# Side-chain substitutions in a minibinder for a Seonamhaeicola DUF2383 protein

The target is a DUF2383 domain-containing protein from Seonamhaeicola.

Target sequence: MKNVTHIVEKLNDLLILSEEVENTYVKVSEKLKFTDNIAYSKKIGAERGKFVQFLKKELDKIDKGGETTLALKRRNHLIRTNYKKYFKIGNDLDFLEKVYEMEVLSVNKYDDLLSQINLPLTLCRMLLKQRDSIQARLHVIERGEPIMASSY

Starting binder sequence: MSDREIARAHVAVALRLIPPGGGEKRAEVRRILRDFESGKIDEKTYFIALARFLVESMPDEAGERLLKFM

Here is the predicted structure of the unmutated complex.
């Protein structure tokens, strides 16, 4: 019973970060110039949007009536403001480094939630799937591999 | 109850829920516990490893019973 409020807070934190990550991909897809960076931002932004919709649905299931989320409104505003500052991607040269930093934070926030006692198993399964998808993309970047497949 | 005693209780329940013929699964969950008790992994890593084991290795009903116990 008391762990439910803690899970709601962690899920809320992951949702806020995920929304700001999605927003960042949308913004850069509209201002960057390198074709691969635009295509990556559109593709991954859409993927993160699907993750956001899942997280919203799960938060609604657990936080019935939105009481905890409403109580966190001021805190959420501060957190969003900080993410907007931190996630600024100024140009194509910064892109890969900034994406990497942003998505490392994503994996860490997924892991914060996944370490909680009493998560429903269906939630754990989906969170692990989403987390592992992000981690796989981080490994592509770490290995210096192309972020988008291309061929002549 | 100490973190190690809680971890042993979780694994004891998991071991009872693994079907017959699950020797590899039992060895894996015991390894996760041993790694936590020896300090090789921290509590956060232990819970994530256990969650992944449950998702991948146990029937949904058995895994949910363990999570409720935890």
């Amino acid at each position: 019973m008391k762990n439910v409020t803690h899970i709601v807070e962690k899920l809320n934190d992951l949702l806020i970060l995920s929304e700001e990550v999605e927003n960042t991909y949308v913004k850069v897809s509209e201002k960057l110039k390198f074709t691969d960076n635009i295509a990556y931002s559109k593709k991954i932004g859409a993927e993160r949007g699907k993750f956001v919709q899942f997280l919203k649905k799960e938060l609604d299931k657990i936080d019935k009536g939105g009481e905890t989320t409403l109580a966190l409104k001021r805190r959420n505003h501060l957190i969003r403001t900080n993410y907007k500052k931190y996630f600024k991607i100024g140009n194509d040269l910064d892109f890969l480094e900034k994406v990497y930093e942003m998505e490392v934070l994503s994996v860490n926030k997924y892991d914060d939630l996944l370490s909680q006692i009493n998560l429903p198993l269906t939630l754990c399964r989906m969170l692990l799937k989403q987390r592992d998808s992000i981690q796989a993309r981080l490994h592509v970047i770490e290995r210096g591999e192309p972020i988008m497949a291309s061929s002549y | 109850m100490s973190d190690r005693e809680i971890a042993r209780a979780h694994v004891a329940v998991a071991l009872r829920l693994i079907p017959p013929g699950g020797g590899e699964k039992r060895a894996e969950v015991r390894r996760i516990l041993r790694d936590f008790e020896s300090g090789k992994i921290d509590e956060k890593t232990y819970f994530i490893a256990l969650a992944r084991f449950l998702v991948e290795s146990m029937p949904d009903e058995a895994g949910e019973r363990l999570l409720k116990f935890m």

Every structure and every verdict on binding here comes from a computer prediction, and none has been measured.

## Step 1: M70L

The binder's last residue, Met70, sits in a loop and only grazes the target's Ile117 and Asn118. It becomes leucine.

The calculation is essentially indifferent, so the starting design remains the running best. Leu70 brushes the same residues just as lightly. At the end of the chain, with so little contact, one hydrophobic side chain probably serves about as well as the other.

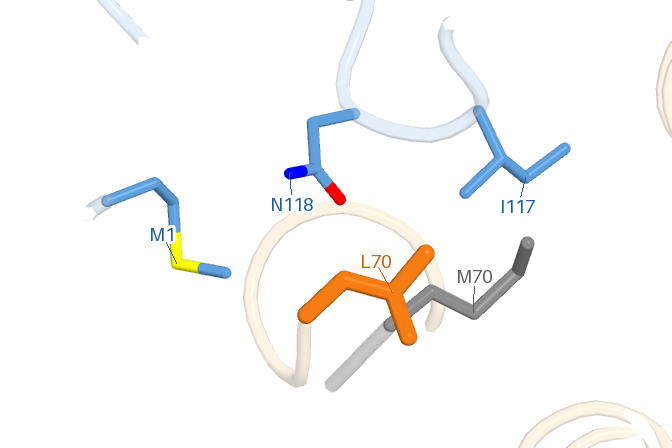
M70L beside the target's Met1, Ile117 and Asn118, with the old side chain in gray, the new one in orange and target residues in blue. Each close-up shows one of several predicted models, with close polar atoms joined by dashes; the text counts only contacts that most of the models share.

## Step 2: V55L/K68R

Val55, on the binder's helix 3, nestles against the target's Leu121, Cys124, Arg125 and Leu128. It becomes leucine, while the binder's Lys68, on helix 4 and just within reach of the target's Asn118, becomes arginine.

The pair is disfavored by the calculation and is dropped. The model can no longer place the binder with confidence, so there are no new contacts to read. Leucine may be too long for the space that valine fills, but its effect cannot be separated from that of K68R.

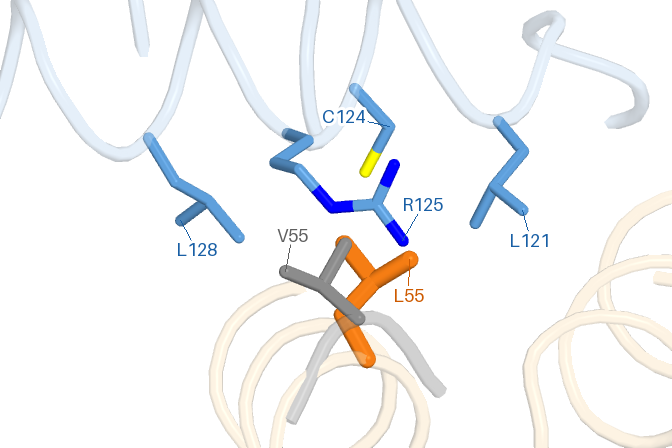
V55L among the target's Leu121, Cys124, Arg125 and Leu128.

## Step 3: D60I

Isoleucine replaces Asp60 on the binder's helix 4, where the aspartate rests against the target's Leu121 and forms a salt bridge with its Arg125.

The substitution is computed to be about neutral, and the running best stays as it is. Ile60 only skims Arg125. Elsewhere, the binder's Leu67 gains contact with the target's Pro120, and the binder's Glu64 loses touch with Leu121. The salt bridge appears dispensable, perhaps because an ion pair exposed to water adds little.

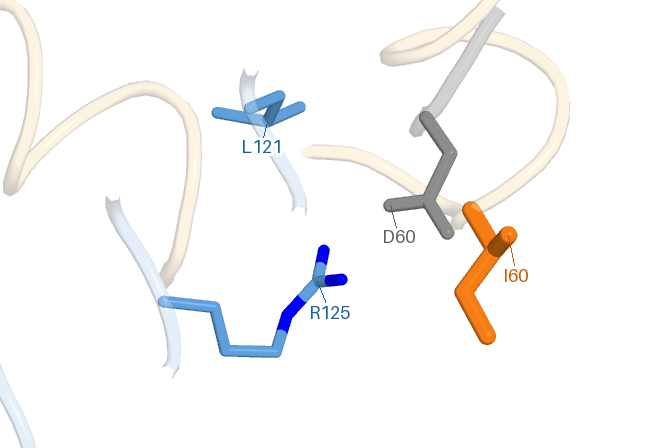
D60I next to the target's Leu121 and Arg125.

## Step 4: R52E

Arg52, on the binder's helix 3, lies against the target's Leu128 and makes a salt bridge with Asp132, though it also sits near the target's positively charged Arg131. Glutamate reverses its charge.

By the model, this variant is less likely to bind, and it is set aside. No dependable bound structure emerges. Glutamate could in principle pair with Arg131, but it would also face the negative Asp132, and giving up that salt bridge may be the greater cost.

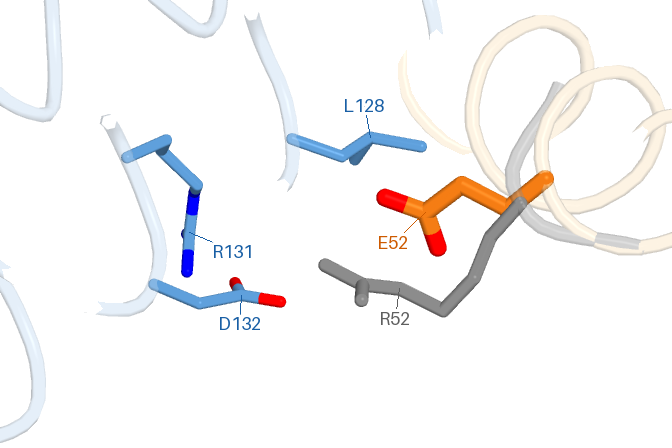
R52E, overlaid on the running best's pose, with the target's Leu128, Arg131 and Asp132.

## Step 5: L54F/V55F

Two neighbors on the binder's helix 3 both become phenylalanine. Leu54 has only a glancing contact with the target's Leu121, whereas Val55 sits against the target helix that carries Leu121, Cys124, Arg125 and Leu128.

The combination is computed to be unfavorable, and neither substitution is kept. The binder's position becomes uncertain. Adjacent aromatic rings could hold the helices apart, although this step does not show how much either one is to blame.

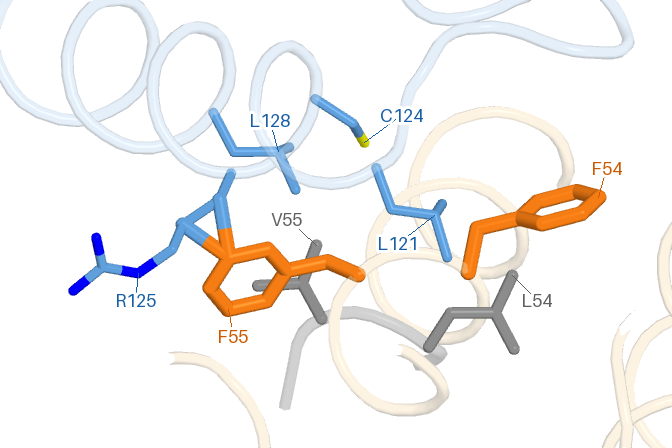
L54F and V55F with the target's Leu121, Cys124, Arg125 and Leu128.

## Step 6: I48R

The binder's Ile48, also on helix 3, presses against the target's Asp111, Leu114 and Ser115. Arginine takes its place.

The calculation disfavors the substitution, leaving the running best unchanged, and offers no reliable view of Arg48's contacts. Asp111 might look like an inviting partner for a positive charge. A long, flexible, charged side chain, however, is probably a poor stand-in for isoleucine's compact fit against Leu114.

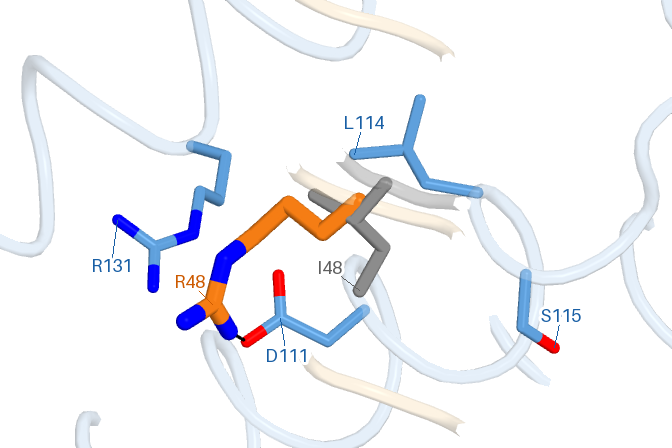
I48R near the target's Asp111, Leu114, Ser115 and Arg131.

## Step 7: V55W

This time the binder's Val55 changes alone. Tryptophan, the largest side chain, takes over its place between the target's Leu121, Cys124, Arg125 and Leu128.

The model finds the variant less likely to bind, so valine stays. With no trustworthy complex to inspect, crowding is an inference, but a natural one: where helices meet closely around a valine, there is seldom room for an indole ring.

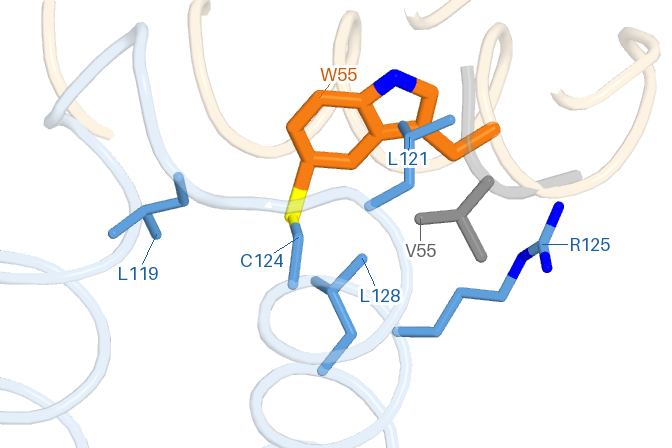
V55W with the target's Leu119, Leu121, Cys124, Arg125 and Leu128.

## Step 8: R52V

Valine replaces the binder's Arg52, which reaches across the target's Leu128 to Asp132 and passes near Arg131. The charge is removed here instead of reversed.

This is computed to be unfavorable and is not carried forward. The model settles on no convincing arrangement of the chains. Any relief from repulsion by Arg131 seems too small to pay for what valine lacks, namely the length to lie along Leu128 and the charge to pair with Asp132.

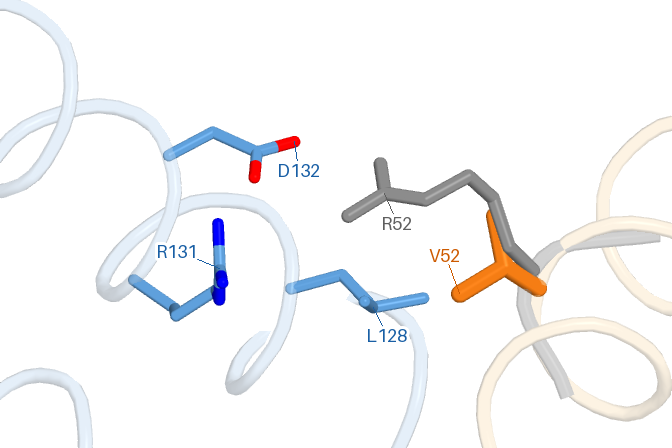
R52V, superimposed on the running best's pose, beside the target's Leu128, Arg131 and Asp132.

## Step 9: V55M

The binder's Val55, in its niche among the target's Leu121, Cys124, Arg125 and Leu128, becomes methionine, which is hydrophobic, unbranched and flexible.

Methionine is disfavored by the calculation and discarded, and its contacts cannot be assigned with confidence. Hydrophobic character alone is apparently not enough here, even in a side chain that can bend. The site seems to suit valine's short, branched shape.

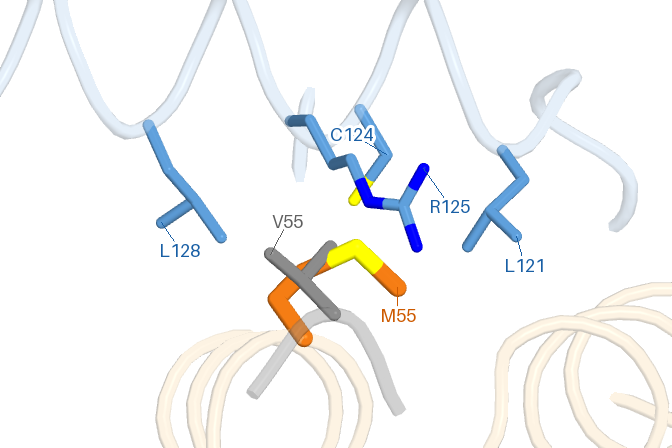
V55M facing the target's Leu121, Cys124, Arg125 and Leu128.

## Step 10: E28T

Glu28 lies on the binder's helix 2 and has no lasting contact with the target. It changes to threonine.

By the model, binding is about as likely as before, and the substitution is not adopted. Thr28 does not engage the target either. The binder's His10 now meets the target's Ile117, and the binder's Leu67 meets Asn118 and Pro120, while its Glu64 leaves the target's Leu121. These distant shifts have no obvious link to the threonine and bring no clear benefit.

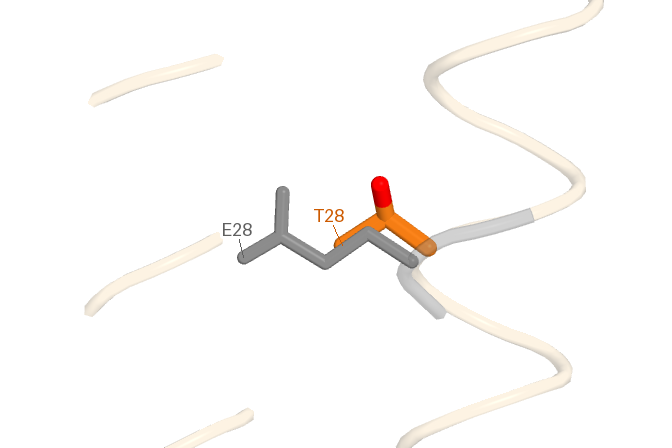
E28T, with no target residue close enough to be drawn.

## Step 11: I48S

Serine, small and polar, replaces the binder's Ile48 opposite the target's Asp111, Leu114 and Ser115.

The result is computed to be unfavorable, so isoleucine is retained. Where this variant would sit on the target is unclear. Serine and arginine differ greatly in size, yet both fare worse here, which suggests that the common loss is isoleucine's hydrophobic packing.

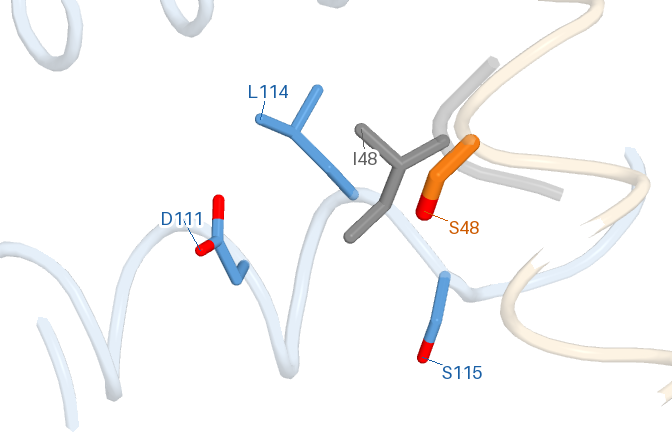
I48S opposite the target's Asp111, Leu114 and Ser115.

## Step 12: R52K/E64D

Both substitutions preserve charge. The binder's Arg52, which contacts the target's Leu128 and pairs with Asp132, becomes lysine. Glu64, on the binder's helix 4 against the target's Leu121, shortens to aspartate.

Together they make binding less likely, by the model, and both are dropped. The predicted complex is too uncertain to interpret. Lysine may lack the reach and hydrogen-bonding geometry of arginine, in keeping with the other results at position 52, but the shorter Asp64 could also be responsible.

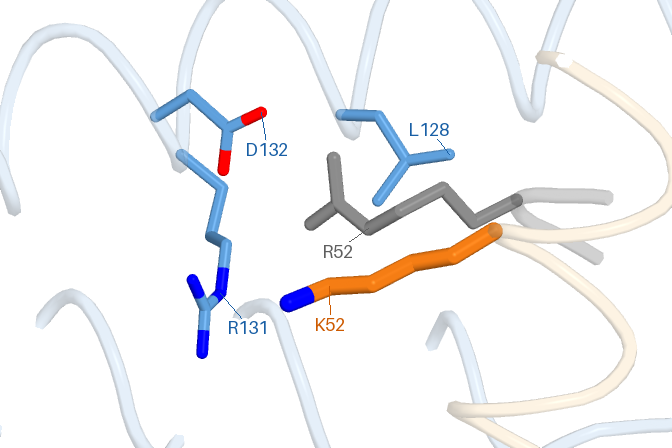
R52K alongside the target's Leu128, Arg131 and Asp132.

## Step 13: A51F

Ala51, on the binder's helix 3, makes only faint contact with the target's Leu114, Cys124 and Leu128. Phenylalanine offers that patch a much larger hydrophobic surface.

The calculation disfavors it and gives no firm placement for the binder, so the running best keeps alanine. A light contact need not mean that there is a cavity to fill. Alanine's small size may be what lets the binder's Ile48 and Val55 reach the target.

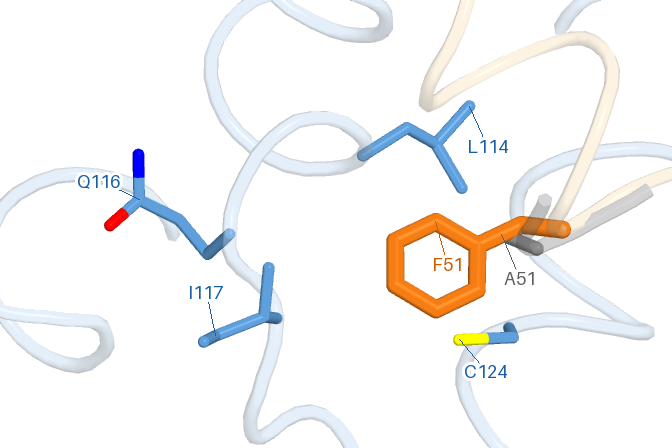
A51F with the target's Leu114, Gln116, Ile117 and Cys124.

## Step 14: K44Y

The binder's Lys44, early in helix 3, lies along the target's Asp111, Asp112 and Ser115 and forms a salt bridge with Asp112. It becomes tyrosine.

This variant is less likely to bind, by the model, and is left behind. Tyr44's contacts cannot be read reliably. The target is acidic here, and a neutral aromatic ring presumably cannot replace the attraction that lysine supplies.

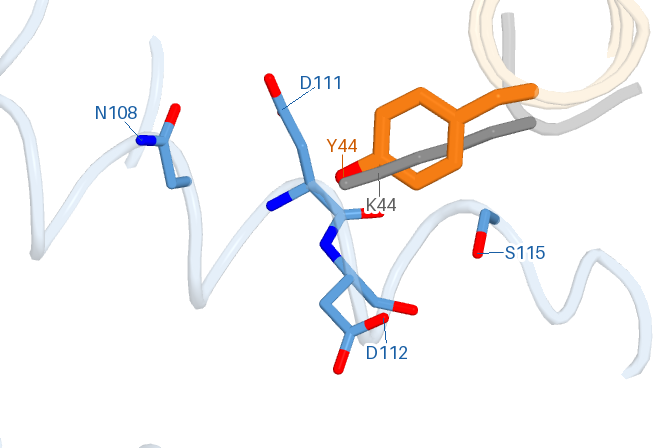
K44Y near the target's Asn108, Asp111, Asp112 and Ser115.

## Step 15: L54A

Leu54, on the binder's helix 3, just brushes the target's Leu121. It is trimmed to alanine.

The substitution is strongly favored by the calculation, and this variant becomes the running best. Ala54 still only brushes Leu121. The new feature is that the binder's Glu56 comes near the target's Asp132, a meeting of like charges, so the contacts do not explain the gain. One possibility is that a smaller side chain lets the binder's helices settle better against each other or the target.

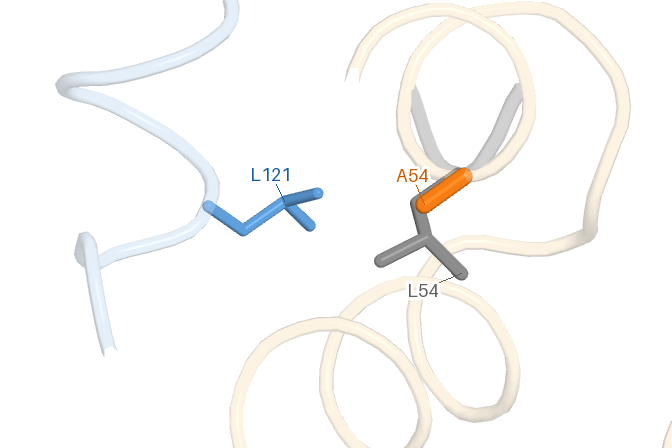
L54A beside the target's Leu121.

## Step 16: F47L/V55N

In the running best, now carrying L54A, Phe47 on helix 3 leans on the target's Ile117, and Val55 meets the target's Cys124, Arg125 and Leu128. They become leucine and asparagine, respectively.

The pair is computed to be highly unfavorable and is rejected, with no credible bound arrangement to examine. Asparagine would put a polar amide against a largely hydrophobic patch, and leucine removes the broad ring beside Ile117. Either or both could account for the large drop.

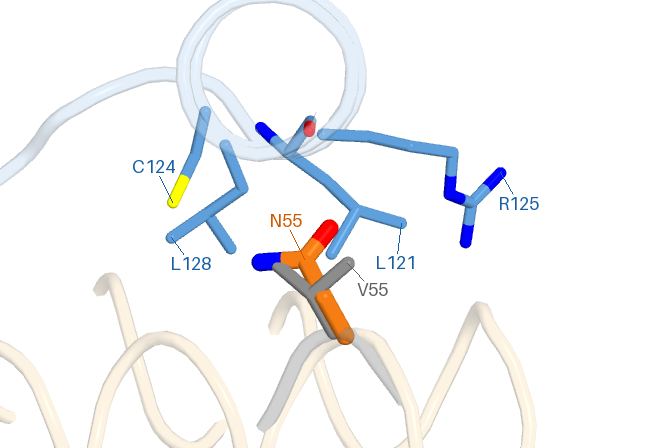
V55N with the target's Leu121, Cys124, Arg125 and Leu128.

## Step 17: I6K/P59S

Ile6, on the binder's helix 1, becomes lysine, and Pro59, in the loop between its helices 3 and 4, becomes serine. Neither original residue is in steady contact with the target.

The model rates this variant as more likely to bind, and both substitutions join L54A in the running best. Lys6 and Ser59 do not engage the target either, so contacts offer no explanation. Lysine may suit a water-facing position, or serine may relax the loop, but neither can be credited alone.

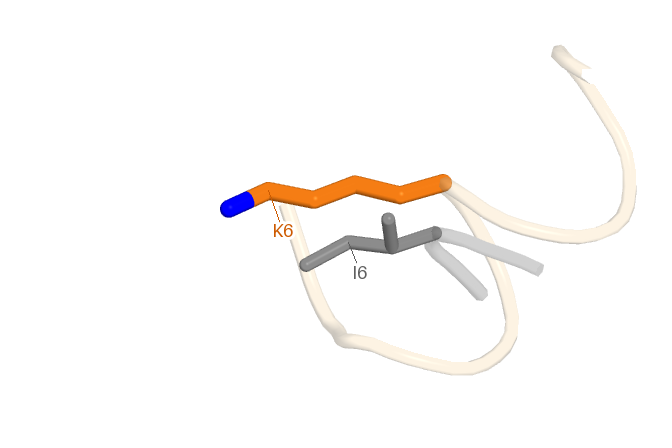
I6K, with no target residue near enough to appear.

## Step 18: F47Y

The binder's Phe47 rests against the target's Ser115 and Ile117 in the running best. Tyrosine adds a hydroxyl group to its ring.

The substitution is computed to be favorable and is kept. Tyr47 lies against the same target residues, so no new partner accounts for the gain. The ring probably preserves the packing, while its polar tip may be more comfortable at a partly exposed edge of the interface.

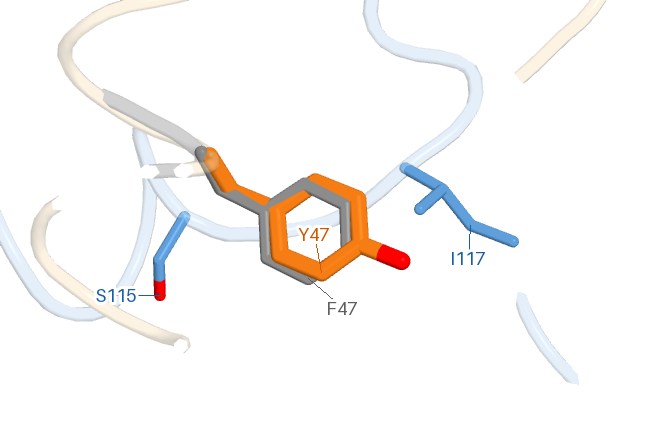
F47Y against the target's Ser115 and Ile117.

## The resulting design and what the target wants

The best design overall carries I6K/F47Y/L54A/P59S. By the model it is far more likely to bind than the start, and its interface is predicted with confidence.

Final binder sequence: MSDREKARAHVAVALRLIPPGGGEKRAEVRRILRDFESGKIDEKTYYIALARFAVESMSDEAGERLLKFM

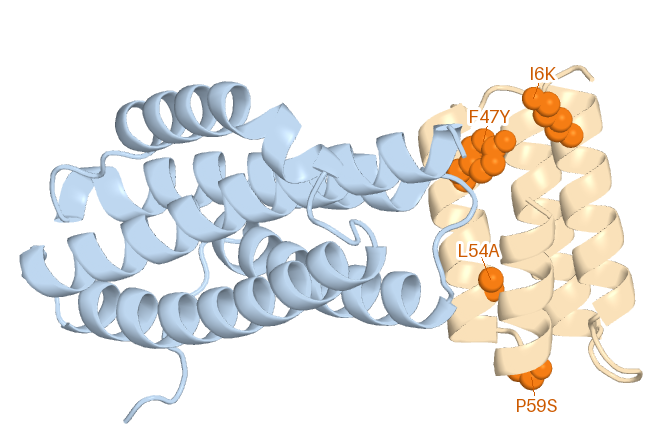
The whole final complex, with the target in pale blue, the binder in pale orange and the side chains that differ from the start as orange spheres.

The predictions favor a binder whose helix 3 carries the interface through positions 44, 47, 48, 52 and 55. They prefer lysine at 44 and arginine at 52, paired with the target's Asp112 and Asp132. The hydrophobic positions call for compact, branched side chains: isoleucine at 48 against the target's Leu114, and valine at 55 among its Leu121, Cys124, Arg125 and Leu128. At 47, beside the target's Ser115 and Ile117, an aromatic ring fits, with tyrosine preferred to phenylalanine.

Next to these positions, the predictions favor small side chains. Alanine does better than phenylalanine at 51, and alanine in place of leucine at 54 gives the largest computed gain. Helix 4 adds contacts with the target's Leu121 through the binder's Asp60, Glu64 and Leu67, although the salt bridge from Asp60 appears optional. Positions away from the interface can matter too, as the I6K/P59S pair suggests.

The choices to avoid, according to the calculation, are extra bulk at 51 or 55, a polar or charged residue at 48, and loss of the positive charge at 44 or 52.